# Nanobody variants against the RimO N-terminal domain

The target is the MTTase N-terminal domain of ribosomal protein uS12 methylthiotransferase RimO from Chlamydia pneumoniae.

Target sequence: NKIHFISLGCSRNLVDSEVMLGILLKAGYESTNEIEDADYLILNTCAFLKSARDEAKDYLDHLIDVKKENAKIIVTGCMTSNHKDELKPWMSHIHYLLGSGDVENILSAIESRES

Starting nanobody, numbered sequentially along the chain: QVQLVETGGGLVQPGGSLRLSCTASGYTERNVKDNWVRQAPGKGLEWLSGIYRKAGSKYYVDSVKGRFTISRDNAKNTLYLQMNSLQPDDTAVYFCARRAIPRSTGRLVYYWGQGTQVTVSS

Every structure and outcome here comes from computational prediction, with nothing measured in a lab.

## CDR2 and its neighboring loops

Where does the binder mutation K54->V stand against the starting design, our first reference? Ahead in predicted binding, so it becomes the reference. The start has no reliable placement, whereas V54 rests against target D61, I64 and D65 and hydrogen-bonds to D61 through its backbone. A branched hydrocarbon may suit the surface around I64 better than a flexible, charged lysine.

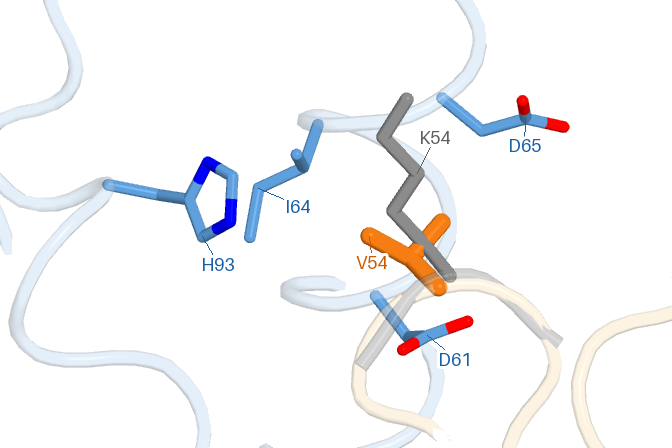
K54->V beside target D61, I64, D65 and H93, with the old side chain gray, the new one orange and target residues blue. Only one of the repeated predictions is pictured each time, with dashes for its possible hydrogen bonds; the discussion ignores those that don't recur across predictions.

Tighter or looser binding after V32->N with L108->Y? Much looser, by prediction. In the reference, V32 in CDR1 meets target D58 and H62, while L108 in CDR3 meets target D58 and Y59. The candidate has no dependable pose, and either the added polarity or the added bulk could be responsible.

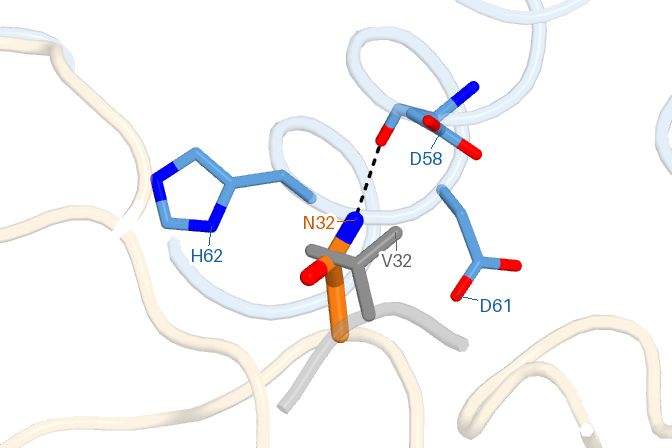
V32->N near target D58, D61 and H62.

What happens when the binder carries Y52->F? Predicted binding deteriorates sharply. Y52 lies against target K57, D58, D61 and W90 and hydrogen-bonds to D58. Phenylalanine lacks only the hydroxyl, yet the placement becomes uncertain, suggesting that this bond helps anchor CDR2.

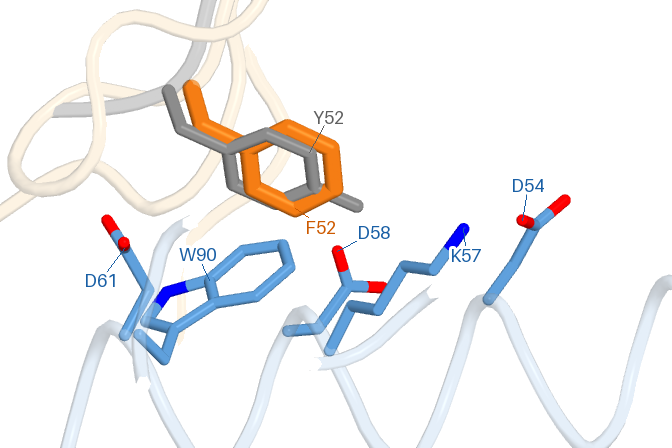
Y52->F among target D54, K57, D58, D61 and W90.

How does a candidate with A55->T and R99->E compare with the reference? Far behind in the prediction, with no convincing pose. A55 touches target P89 and W90 and bonds to D61 through its backbone, while R99 forms a salt bridge with target D58. Glutamate could repel D58 and threonine could crowd its neighbors, but the pair leaves these effects unseparated.

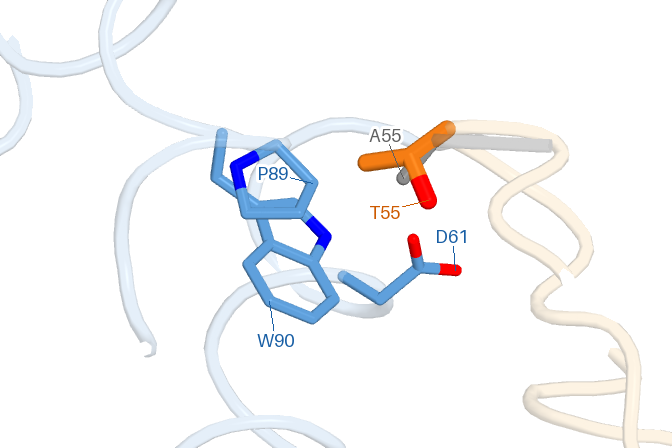
A55->T laid onto the reference pose, near target D61, P89 and W90.

Is binding tighter or looser after S57->L? Looser, as modelled. The binder's small S57 sits against target P89, and with leucine no clear arrangement emerges. There may be too little room for the larger side chain.

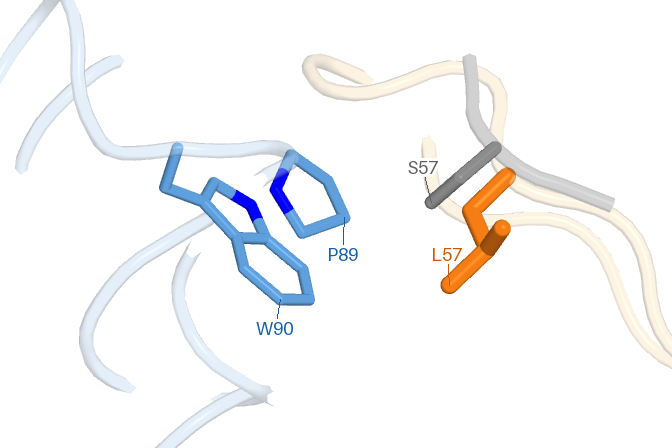
S57->L beside target P89 and W90.

## Around CDR1 and target D65

What does N31->P do to binding? Predicted binding improves greatly, and the mutation joins V54 in the reference. Neither residue holds a steady target contact, and the binder's adjacent R30 stops packing against target D65, so contacts do not explain the gain. Proline may restrict CDR1 to a useful shape.

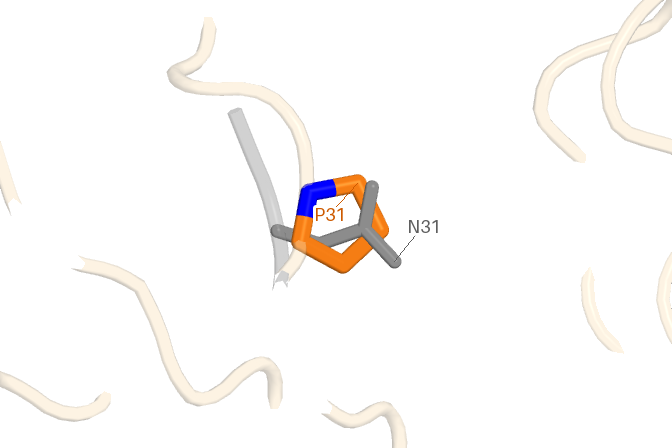
N31->P, with no target residue close enough to draw.

Where does R53->K leave the binder? Ahead of the reference in computed binding, so it is carried forward. Lysine keeps arginine's salt bridge with target D65 and also packs against that residue, while the binder's R30 gains contact with target V66. The slimmer charged group may fit more closely here.

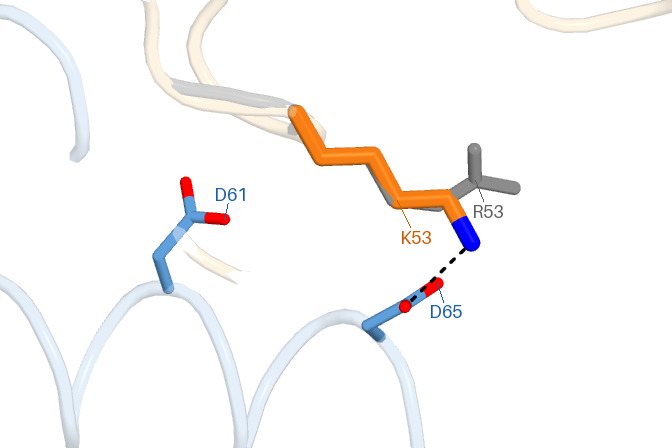
R53->K beside target D61 and D65.

## CDR2 facing target D61 and W90

Tighter or looser with Y52->E? Much looser, in the prediction, and no stable placement is found. Glutamate removes the ring that lies against target K57 and W90, along with the hydroxyl that bonds to D58. Its charge probably also conflicts with target D58 and D61.

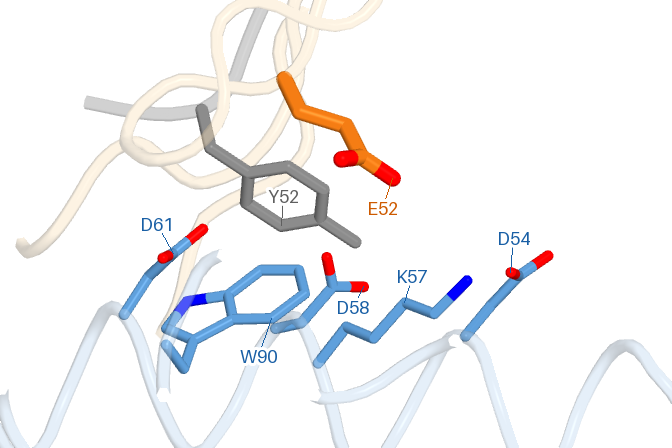
Y52->E among target D54, K57, D58, D61 and W90.

What happens when the binder carries A55->Y and Y59->L? Modelled binding falls steeply. Y55 keeps alanine's backbone bond to target D61 and its contacts with P89 and W90, but L59 loses tyrosine's light touch on the latter two. Packing also disappears between binder K53 and target D65, and between binder S57 and target P89. The loop may have shifted, though this candidate cannot tell us which mutation is responsible.

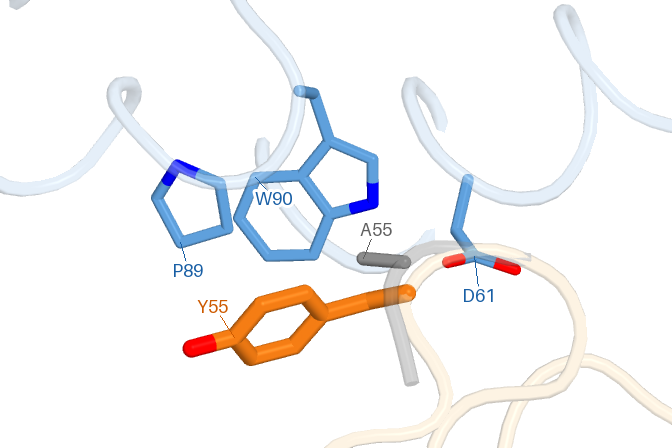
A55->Y near target D61, P89 and W90.

Where does Y52->E combined with A55->V stand? Far behind the reference, by prediction. Without a trustworthy pose, neither the bond from position 52 to target D58 nor the packing of position 55 against target P89 and W90 can be traced. Glutamate alone already does great harm, so we learn little about valine.

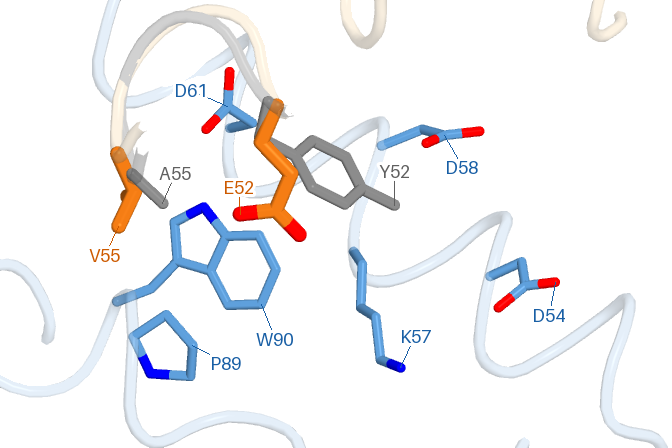
Y52->E and A55->V laid onto the reference pose, with target D54, K57, D58, D61, P89 and W90.

Does A55->Y alone tighten or loosen binding? It is predicted to loosen it greatly. Alanine fits beside target P89 and W90 while its backbone reaches D61, and a large ring plausibly disturbs that close approach. This candidate cannot be placed reliably, although the one that also carries L59 can, a difference the contacts leave unexplained.

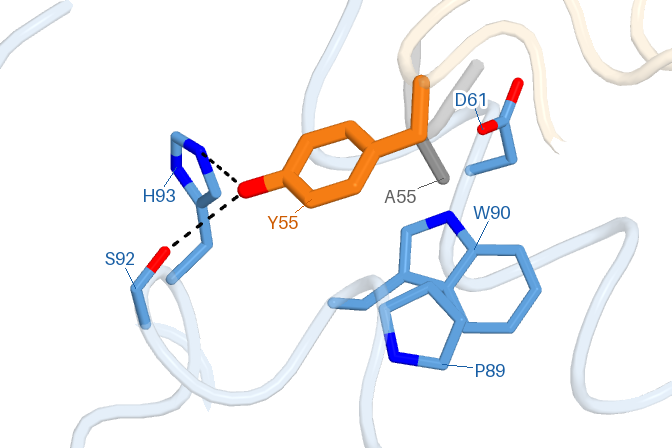
A55->Y near target D61, P89, W90, S92 and H93.

What becomes of binding with Y52->D? It is expected to deteriorate severely, and the pose is again unresolved. Aspartate offers neither tyrosine's broad packing surface nor its hydrogen-bond donor for target D58. Like glutamate, it brings negative charge to an acidic patch.

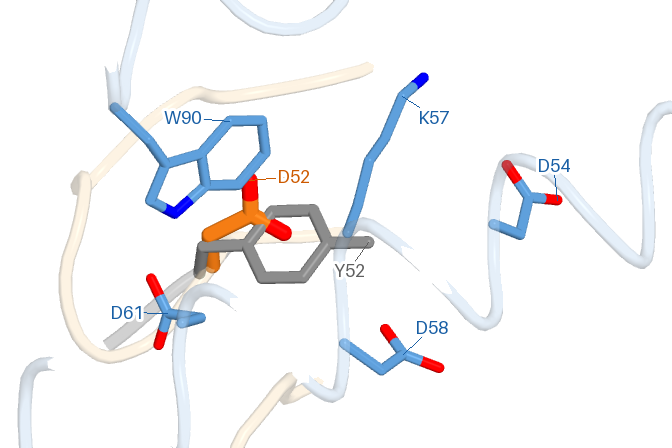
Y52->D laid onto the reference pose, among target D54, K57, D58, D61 and W90.

## Across the three loops

How does R103->Y compare with the reference? It falls behind in predicted binding. R103 in CDR3 forms salt bridges with target E34 and E36, whereas tyrosine makes no lasting contact. A long, positive side chain appears better matched to this acidic pair.

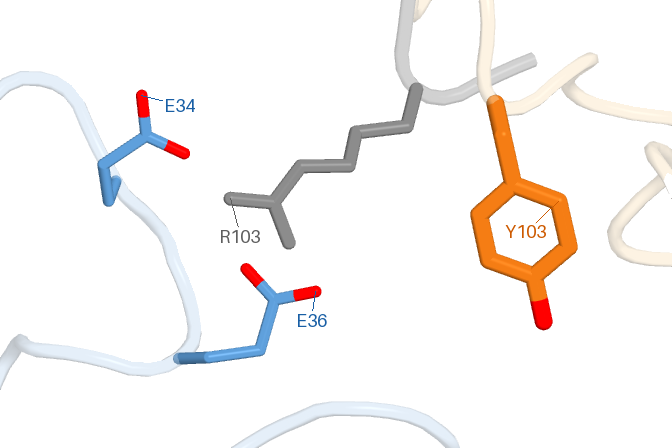
R103->Y near target E34 and E36.

Tighter or looser after V32->Q? Much looser, as computed, with no dependable placement. Valine nestles against target D58 and H62, and glutamine is longer and more polar. A preference for compact hydrocarbon would fit both this result and the earlier candidate containing N32.

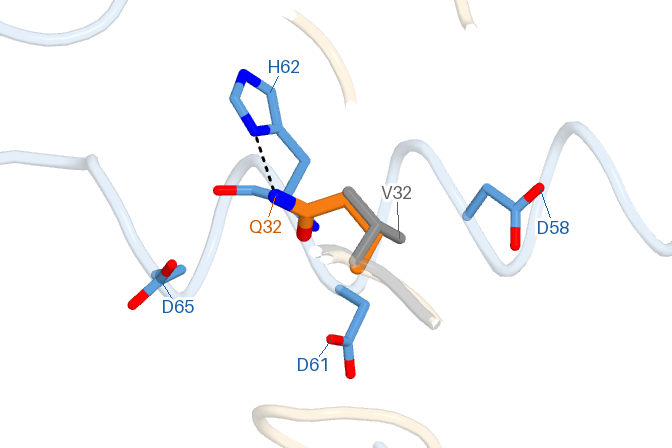
V32->Q near target D58, D61, H62 and D65.

What happens when the binder carries Y59->H? Predicted binding declines. The binder's Y59 only grazes target P89 and W90, and histidine makes no steady contact. Even that glancing touch may matter, or tyrosine may help support CDR2.

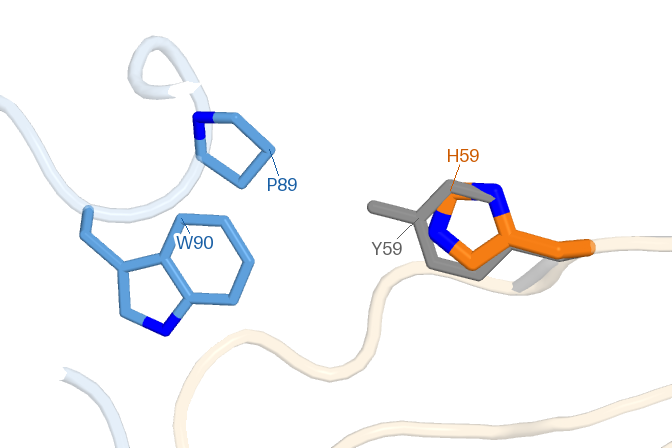
Y59->H beside target P89 and W90.

Where does a candidate with V54->I and Y110->D stand? Ahead in modelled binding, and both mutations enter the reference. I54 keeps valine's backbone bond to target D61 and its packing against D61, I64 and D65, while position 110 has no steady target contact before or after. Binder R30 switches its salt bridge from target D65 to E36 and gains contact with H62, and binder K53 adds a backbone bond to target D61. The loops may be seated better, but neither mutation can take the credit alone.

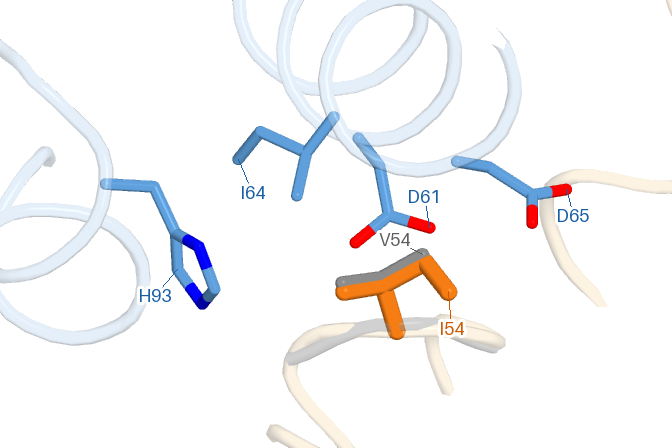
V54->I beside target D61, I64, D65 and H93.

Is binding tighter or looser with A55->L and Y59->F? Much looser, by prediction. In this reference, A55 touches target W90 and bonds to D61 through its backbone. Leucine reaches target P89, W90 and H93 but loses that bond. F59 rests against target W90, where tyrosine only brushes K57, P89 and W90.

Binder K33 gains a salt bridge with target D58, yet K53 loses its backbone bond to target D61 and I54 parts from target I64. The new contacts seem to come at the cost of CDR2's seating. That fits crowding at position 55, though F59 may contribute.

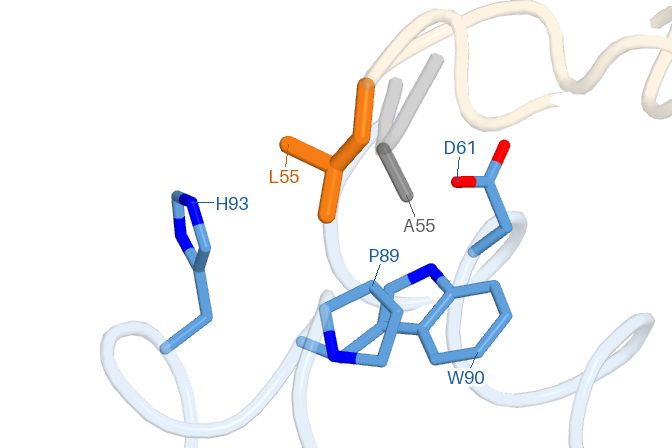
A55->L near target D61, P89, W90 and H93.

## The whole interface

The best design in the series carries N31->P, R53->K, K54->I and Y110->D relative to the start. Its predicted binding is far better, and its interface is modelled with confidence.

Its sequence is: QVQLVETGGGLVQPGGSLRLSCTASGYTERPVKDNWVRQAPGKGLEWLSGIYKIAGSKYYVDSVKGRFTISRDNAKNTLYLQMNSLQPDDTAVYFCARRAIPRSTGRLVDYWGQGTQVTVSS

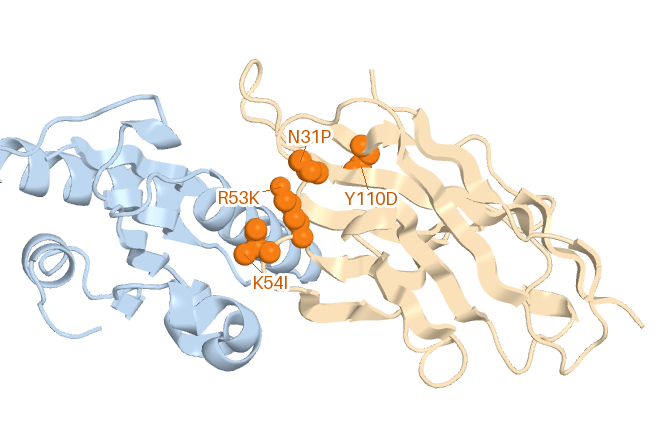
The final complex, with the target pale blue, the binder pale orange and side chains that differ from the start as orange spheres.

The predictions favor a binder that holds CDR2 close to the target's acidic helical face, with the backbone of positions 53 to 55 hydrogen-bonding to target D61. They favor tyrosine at 52 for its ring and its bond to target D58, lysine at 53 for target D65, and a branched hydrophobic residue at 54 for target I64. Small residues at 55 and 57 suit the target's P89 and W90 patch, with tyrosine retained at binder position 59.

In CDR1, the preferred arrangement is proline at 31 and compact V32 against target D58 and H62. In CDR3, I101 and L108 cover target Y59, and the G106 backbone hydrogen-bonds to it. Positive side chains complement the target's acids: R30 pairs with E36 and R99 with D58, and arginine fares better than tyrosine at 103.

The predictions argue against removing the hydroxyl or adding an acid at 52, enlarging 55 or 57, and placing a polar amide at 32. Extra contacts appear to be a poor trade when they cost CDR2 its backbone bonds to target D61.